Designing an antibody Fv against a FeoA-like protein

The target is a ferrous iron transporter FeoA-like domain-containing protein from Bacteroidota, and the sequence here may be one domain of it. Its site combines a hydrophobic patch, a loop bearing proline and phenylalanine, and charged surfaces that include a cluster of arginines. All structures and binding outcomes here are predicted by computer, and none comes from an experiment.

Target sequence: MATVIDLEHGQKGIIREFTGITLPIKLLELGCLPGNILELIQVAPFKDPIYINVNGSHIAIRRSLARQIELDIIEDSMGV

Starting design: VH: QITLKESGPTLVKPTQTLTLTCTFSGFPLTKPFLLMSWIRQPPGKALEWLASINYNDQKVYNPSLKSRLTVTKDTSKNQVVLTMTNMDPVDTATYYCARWDAGGFDYWGQGTLVTVSS VL: DIQMTQSPSSLSTSVGDRVTITCRASQDIHDNLAWYQQKPGKAPKLLIYDATSLESGVASRFSGSGSGTDFTFTISSLQPEDVATYFCQQDYTNSPTFGQGTKLEIK

A model of the two together, with the target as the first chain:
């Protein structure tokens, strides 16, 4: 199952239903919810926390939490 | 199958420049959380991280050695190259290429022993 | 620069025993800690990442715990093939540092 840490440059993912994990309530309130589109903003060498964009909200999350957010990766197909 | 392999000289004289090449296979260097890295280990001593480089050519260096280190990559050849200037006998170590994947160095080359002596 | 201090420096115990190794960081590194096994003449092998997460293909007798500055690595039941040096590594900063290692032997 792909997660936030599996995103490549230029890829986005749709957040899947949370099974077996509990996100902090504040992240849910900022829009980190199933069905929303998630994108990496910035990943520098060894940097933690990481920054993601979820529906226009810029959110910092720990790398360990990012591993638990499952995504349906949106393939960056050629101009489709 | 992911593999990493170090190549380069095994004997270097003091003051010379060391150039090591890591050739890797089995994965593309395209994910933001991947770093190709150089790590050394003097005989009987702790590991010391030297440098890392990511897909976007961002580079980080061990601050105590930064003036002596350059890391580059050639993605068309799946290679990462370390250059270390002004070698000294204290730099004698096994030099490893390693891949960092979002929390750990999950794949390592076999390492190459570099001896610095007159 | 974050210093990683391991304890003990060496350990001798029997097959089947529980092994505990500790690692202390000179500042808070949250859960940004990994554990490695290194056998003589070989490259290190990643066992634990993010302080508690077991790397794929690693035996379940290995575990990690802790956060902040104090971390523990445990082998629940020592096996003969576990003879190695074990060390921790922080990646909280963009200058990863390693512990000096703990040499594990069987009596």
């Amino acid at each position: 199952m792909a997660t936030v840490i599996d995103l490549e440059h230029g890829q986005k993912g749709i957040i899947r239903e949370f099974t077996g994990i509990t996100l902090p309530i504040k992240l849910l309130e900022l829009g980190c919810l199933p069905g929303n589109i998630l994108e990496l903003i910035q990943v520098a060498p060894f940097k933690d926390p990481i920054y993601i964009n979820v529906n226009g909200s810029h959110i910092a999350i720990r790398r360990s939490l990012a591993r638990q957010i499952e995504l349906d990766i949106i393939e960056d197909s050629m101009g489709v | 199958q992911i593999t990493l392999k170090e190549s380069g000289p095994t004997l270097v004289k003091p003051t010379q420049t060391l150039t090591l090449t890591c050739t890797f296979s089995g994965f593309p260097l395209t994910k933001p959380f991947l770093l190709m890295s150089w790590i050394r280990q003097p005989p009987g001593k702790a590991l010391e991280w030297l440098a890392s480089i990511n897909y976007n050519d961002q580079k980080v260096y061990n601050p105590s050695l930064k003036s002596r280190l350059t890391v580059t990559k050639d993605t068309s050849k799946n290679q990462v190259v370390l250059t270390m200037t002004n070698m000294d006998p204290v730099d004698t170590a096994t030099y490893y290429c390693a891949r960092w994947d979002a929390g750990g160095f999950d794949y390592w080359g076999q390492g190459t022993l570099v001896t610095v002596s007159s | 620069d974050i210093q990683m201090t391991q304890s003990p420096s060496s350990l001798s115990t029997s097959v089947g025993d529980r092994v505990t190794i500790t690692c202390r960081a000179s500042q808070d590194i949250h859960d940004n800690l990994a554990w490695y096994q290194q056998k003589p003449g070989k490259a290190p092998k990643l066992l634990i990442y993010d302080a508690t997460s077991l790397e794929s293909g690693v035996a379940s007798r290995f575990s990690g715990s802790g956060s902040g500055t104090d971390f523990t690595f445990t082998i629940s039941s020592l096996q003969p093939e576990d003879v190695a040096t074990y060390f921790c590594q922080q990646d909280y900063t963009n200058s990863p540092t390693f512990g000096q290692g703990t040499k594990l032997e069987i009596k």

Numbering is sequential along each chain. Binder residues are marked heavy or light, and all others belong to the target. Each trial makes replacements in the baseline, the best design so far.

1. Q: What does heavy T30→Y + heavy W100→M + light N32→Y do to the starting design? A: It brings a large predicted loss, and the baseline stays. Originally, heavy T30 hydrogen-bonds to target E8, heavy W100 lies against target F46 and R63, and light N32 hydrogen-bonds to target D48 and R62. The variant has no reliable modelled pose, so its contacts are unknown, and no single replacement can be blamed.

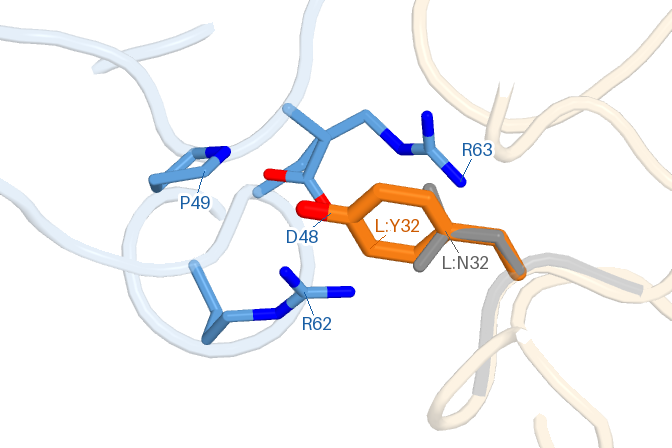
Light N32→Y is laid onto the baseline pose, with the old side chain gray, the new one orange, and target D48, P49, R62 and R63 blue. Dashes in these pictures mark polar contacts in a single prediction; the text goes by what most predictions agree on, which may be fewer bonds.

2. Q: How does light D31→A + light D91→F + light P96→I fare? A: It is predicted to bind worse and is dropped. In the baseline, light D31 forms a salt bridge with target R62, light D91 forms one with target R63, and light P96 touches target F46. The new pose is uncertain, but losing those charge pairs may outweigh relief of the repulsion between light D31 and target D48.

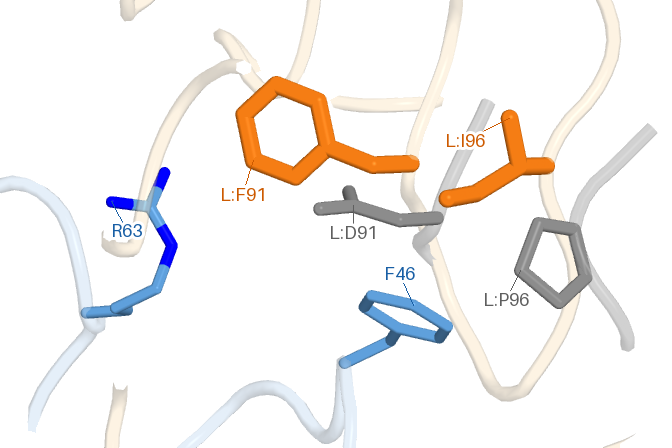
Light D91→F + light P96→I is shown with target F46 and R63.

3. Q: What follows from light N32→E + light D91→A + light Y92→W? A: The predicted loss is large, so nothing is kept. Alanine cannot replace the salt bridge from light D91 to target R63, and glutamate puts an acid where light N32 bonds to the acidic target D48. Light Y92 only grazes target F46 and R62. Mismatched charge is a plausible cause, though the variant cannot be placed with confidence.

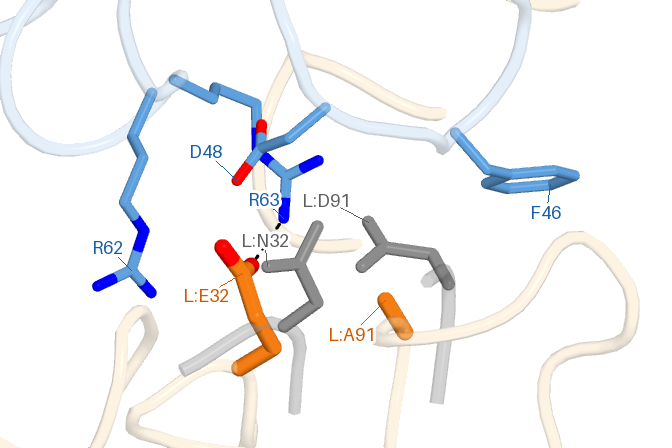
Light N32→E + light D91→A appears with target F46, D48, R62 and R63.

4. Q: What about light D50→V + light D91→M? A: This design is predicted to bind far worse and is set aside. Light D50, in CDR-L2, pairs with target R63 and R67, while light D91, in CDR-L3, also pairs with target R63. No dependable pose emerges, but nonpolar replacements would presumably deprive these arginines of their countercharges.

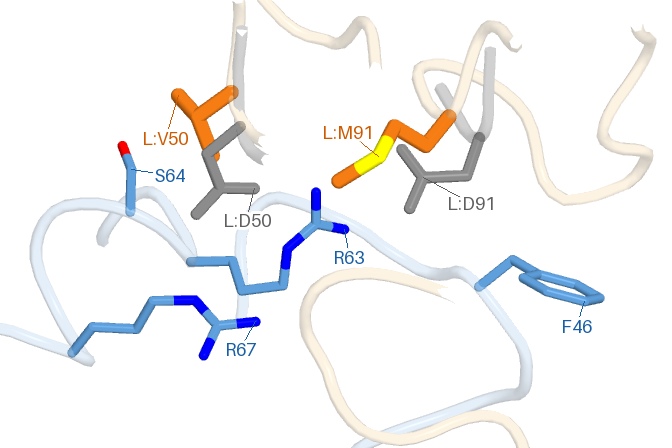
Light D50→V + light D91→M is laid onto the baseline pose beside target F46, R63, S64 and R67.

5. Q: What does heavy G103→V do alone? A: It gives a large predicted loss, leaving the baseline unchanged. This CDR-H3 glycine barely reaches target R63 and R67, and the valine variant has no trustworthy pose. The contacts do not explain the result, although a branched side chain might crowd or reshape the loop in this setting.

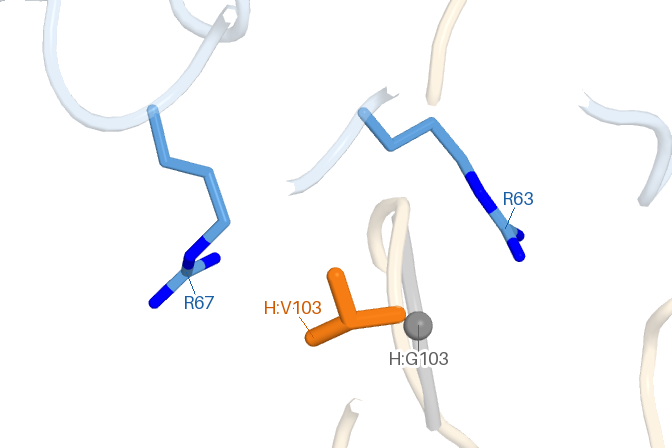
Heavy G103→V is shown near target R63 and R67.

6. Q: How does light N32→E fare alone? A: It is predicted to bind worse and is not kept. The neutral amide of this CDR-L1 asparagine hydrogen-bonds to both acidic target D48 and basic target R62. Glutamate could attract the arginine but repel the aspartate, a possible cost that the uncertain pose cannot confirm.

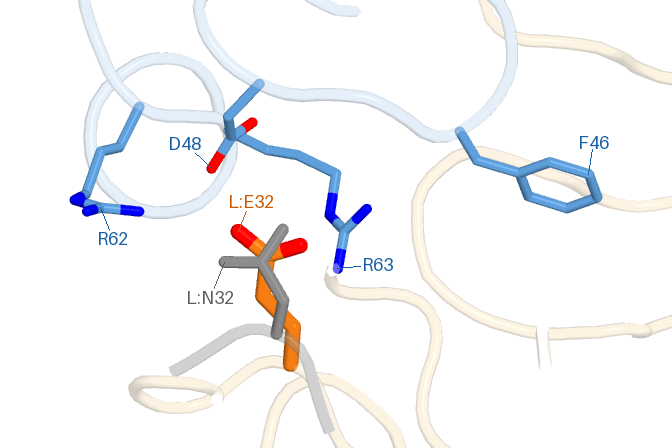
Light N32→E appears among target F46, D48, R62 and R63.

7. Q: What happens with heavy F33→L? A: The result is a predicted gain, and this design becomes the baseline. In CDR-H1, phenylalanine rests on the hydrophobic patch of target I5, L40, V43 and I50. Leucine loses touch with target L40 but keeps the others. The smaller, nonaromatic side chain may fit this aliphatic surface more easily.

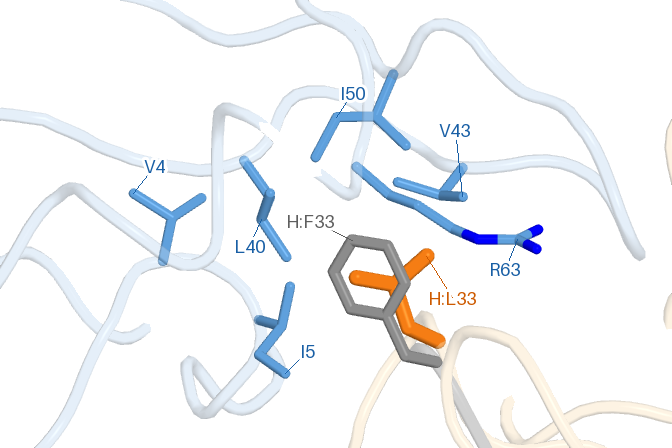
Heavy F33→L is shown with target V4, I5, L40, V43, I50 and R63.

8. Q: What comes of heavy L35→V + heavy G103→V? A: The pair is predicted to bind far worse and is discarded. Heavy L35, in CDR-H1, sits against target P45 and F46, while heavy G103 only skims target R63 and R67. The new contacts are unresolved. Trial 5 makes heavy V103 a suspect, but the two effects are not separated here.

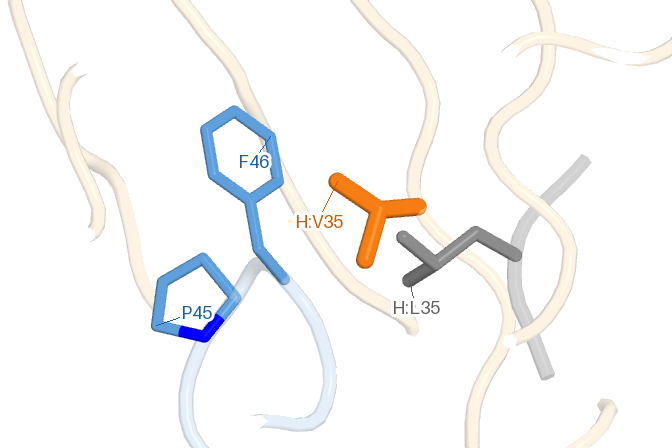
Heavy L35→V appears beside target P45 and F46.

9. Q: How does light N32→R + light D91→S compare? A: It brings a predicted loss, and the baseline holds. Light R32 trades the hydrogen bonds to target D48 and R62 for one to the backbone of target F46, and sits near the like-charged target R63. Light S91 touches target F46 but offers no salt bridge to target R63, which also loses its bridge to light D50. Light N94 gains bonds to the backbone of target F46 and K47, apparently too little to offset the poorer charge balance.

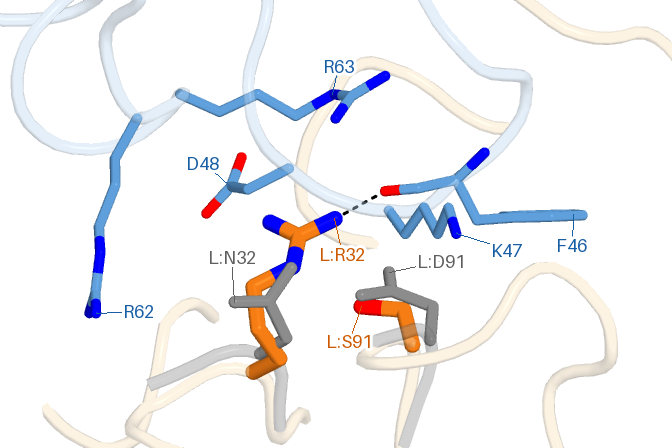
Light N32→R + light D91→S is shown with target F46, K47, D48, R62 and R63.

10. Q: What about heavy A102→D + heavy G103→D + light D91→M? A: A large predicted loss rules out this set. In the baseline, heavy A102 touches target I5 and bonds through its backbone to target R67, heavy G103 makes little contact, and light D91 pairs with target R63. With no reliable pose, one can only infer that the added acids fail to substitute for the one removed, or that charge is unwelcome beside target I5.

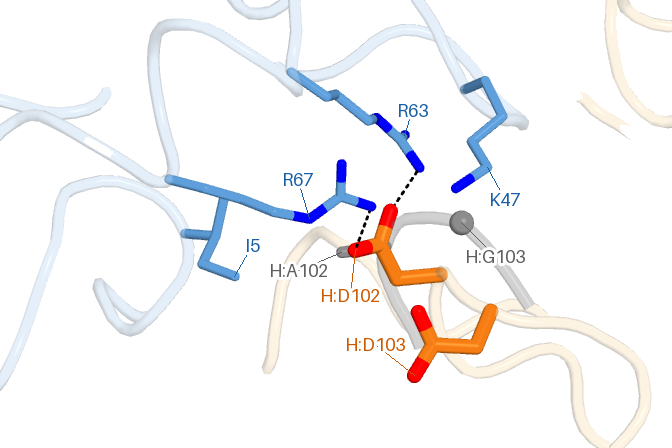
Heavy A102→D + heavy G103→D appears with target I5, K47, R63 and R67.

11. Q: What does heavy L35→V + light N32→K do? A: It is predicted to bind far worse, so neither replacement is kept. Valine shortens a side chain that meets target P45 and F46, and lysine replaces the amide linking target D48 and R62. The variant's placement is uncertain, and either change could be responsible.

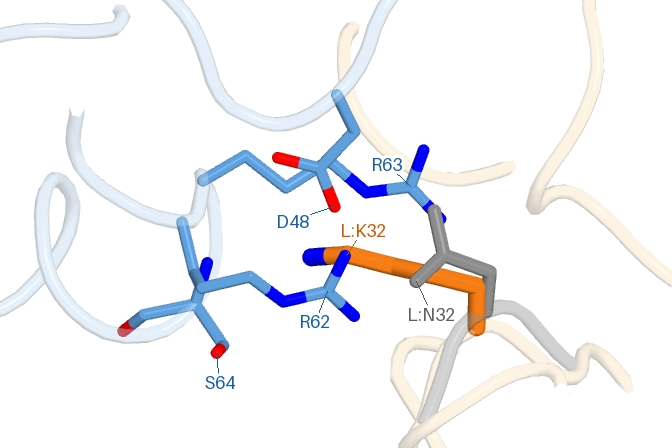
Light N32→K is laid onto the baseline pose near target D48, R62, R63 and S64.

12. Q: How does heavy G103→V fare with heavy L33 in place? A: Again the predicted loss is large, and the baseline stays. The glycine still only brushes target R63 and R67, and the variant yields no credible pose. Evidently heavy L33 is not enough to accommodate this valine.

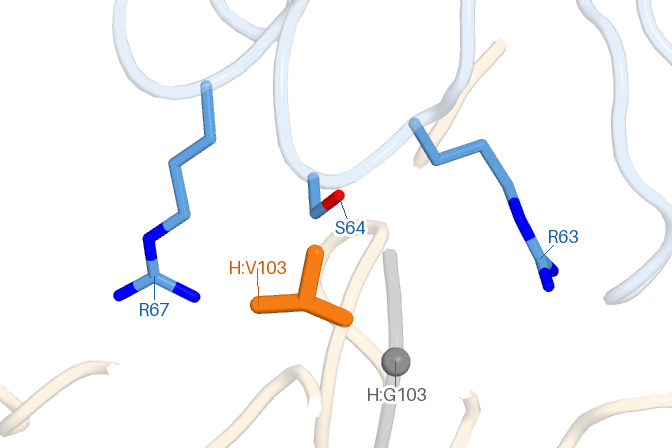
Heavy G103→V is shown with target R63, S64 and R67.

13. Q: What follows from heavy T30→K + heavy L35→V? A: This design is predicted to bind better and becomes the baseline. Heavy K30, in CDR-H1, keeps the backbone-to-backbone hydrogen bond that threonine makes with target H9 at this stage, and adds contact with target E8. Heavy V35 meets target P45 and F46, as leucine does. Elsewhere, heavy N54 gains a bond to the backbone of target V43 and touches target P45, while heavy W100 settles against target R63. Lysine may suit the acidic surroundings, but no new salt bridge is modelled, and neither replacement can be credited alone.

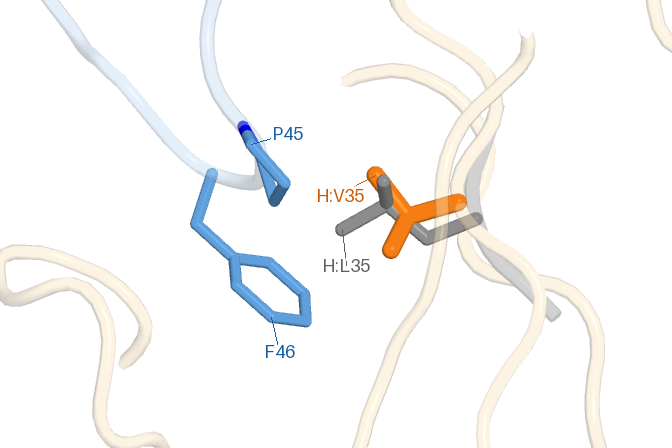
Heavy L35→V is shown with target P45 and F46.

14. Q: What does light N32→K do alone? A: It causes a large predicted loss and is dropped. Light N32 still hydrogen-bonds to target D48 and R62, and the lysine's contacts cannot be established. In this baseline, repulsion from nearby target arginines may outweigh any attraction to target D48.

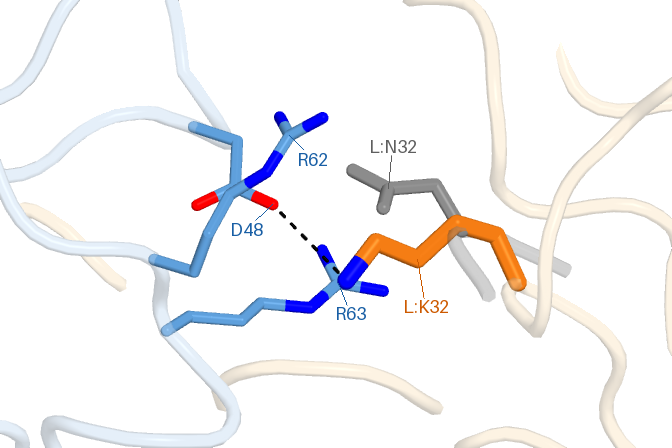
Light N32→K appears with target D48, R62 and R63.

15. Q: What happens with heavy W100→V? A: The variant is predicted to bind far worse, so tryptophan stays. Its broad ring, in CDR-H3, lies against both target F46 and R63. The new pose is unreliable, but valine is probably too small to reach both, and it lacks the aromatic face that suits phenylalanine and arginine.

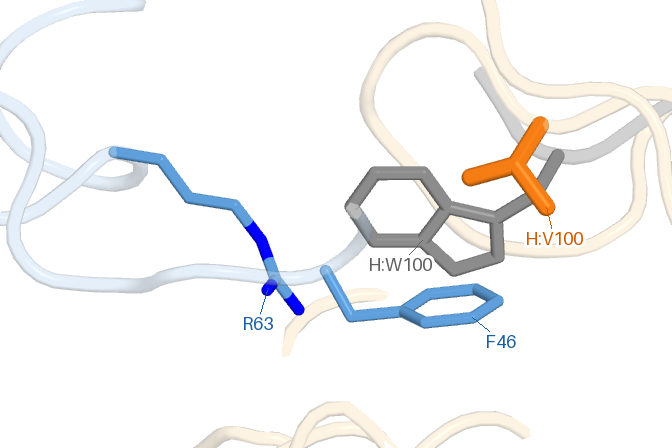
Heavy W100→V is laid onto the baseline pose beside target F46 and R63.

16. Q: How does heavy G103→V + light T93→S compare? A: The outcome is a large predicted loss, and the baseline is unchanged. Heavy G103 hardly meets target R63, and light T93, in CDR-L3, only grazes target F46. These slight contacts explain little and the new ones are unknown, though trials 5 and 12 point toward the valine.

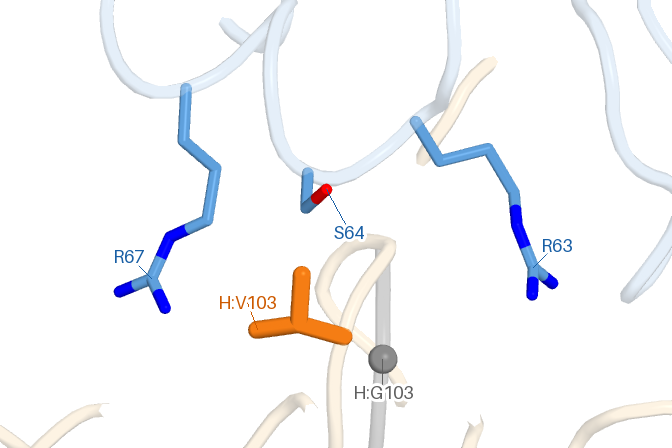
Heavy G103→V appears near target R63, S64 and R67.

17. Q: What comes of heavy P28→S + heavy G103→V + light N32→K? A: It gives a predicted gain, and all three replacements are carried forward. Heavy V103 rests against target S64 and R67, where glycine offers almost nothing. Light K32 exchanges asparagine's hydrogen bonds for a salt bridge with target D48, despite the like charges of target R62 and R63 nearby. Heavy L33 gains contact with target V4, L40 and V43, while heavy A102 loses its contacts with target I5 and R67. Heavy S28, in CDR-H1, barely reaches target E8, like the proline before it. Since the other two replacements each bring predicted losses alone, the gain seems to depend on the combination. Removing proline might let the loops settle differently, but no variant isolates that effect.

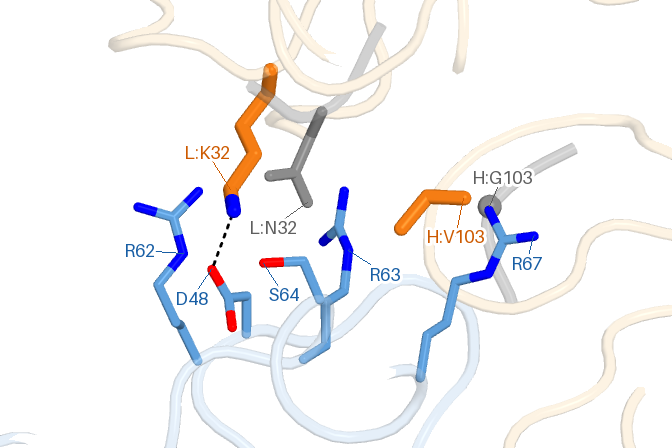
Light N32→K + heavy G103→V is shown with target D48, R62, R63, S64 and R67.

The best design overall comes from trial 17 and carries heavy P28→S + heavy T30→K + heavy F33→L + heavy L35→V + heavy G103→V + light N32→K. It is predicted to bind far better than the starting design, and its interface is modelled with confidence.

Final design: VH: QITLKESGPTLVKPTQTLTLTCTFSGFSLKKPLLVMSWIRQPPGKALEWLASINYNDQKVYNPSLKSRLTVTKDTSKNQVVLTMTNMDPVDTATYYCARWDAVGFDYWGQGTLVTVSS VL: DIQMTQSPSSLSTSVGDRVTITCRASQDIHDKLAWYQQKPGKAPKLLIYDATSLESGVASRFSGSGSGTDFTFTISSLQPEDVATYFCQQDYTNSPTFGQGTKLEIK

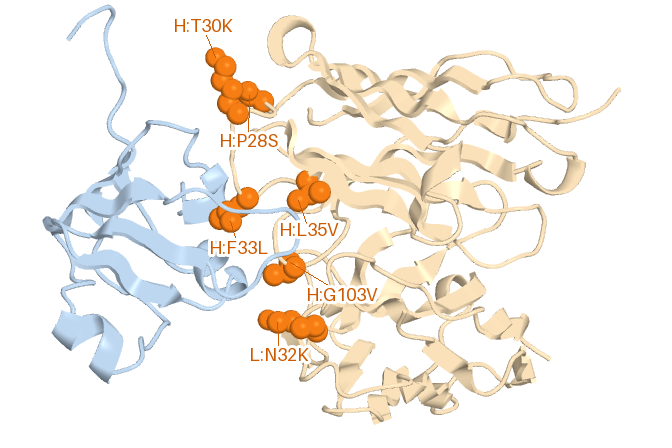
The whole final complex shows the target in pale blue, the binder in pale orange, and side chains that differ from the start as orange spheres.

What does this target want from a binder? The predictions favor nonpolar cover for its hydrophobic surfaces. Leucine is preferred to phenylalanine at heavy 33, facing target V4, I5, L40, V43 and I50. Target F46 is surrounded by heavy V35, heavy V60, heavy W100, heavy F105 and light P96, and the large aromatic side chain at heavy 100 is worth keeping.

The predictions also favor matching charges. Heavy K30 and heavy K31 face the acidic edge at target D6 and E8. Acids meet the arginines: light D31 and light D50 pair with target R62, light D91 with target R63, and heavy D101 and light E55 with target R67. Every variant lacking light D91 shows a predicted loss, although each carries other replacements too.

The changes to avoid, on these predictions, are stripping acids from the light chain, shrinking heavy W100, and placing glutamate at light 32. Lysine at light 32 and valine at heavy 103 are favored only together and alongside heavy S28, so the three are best treated as a set.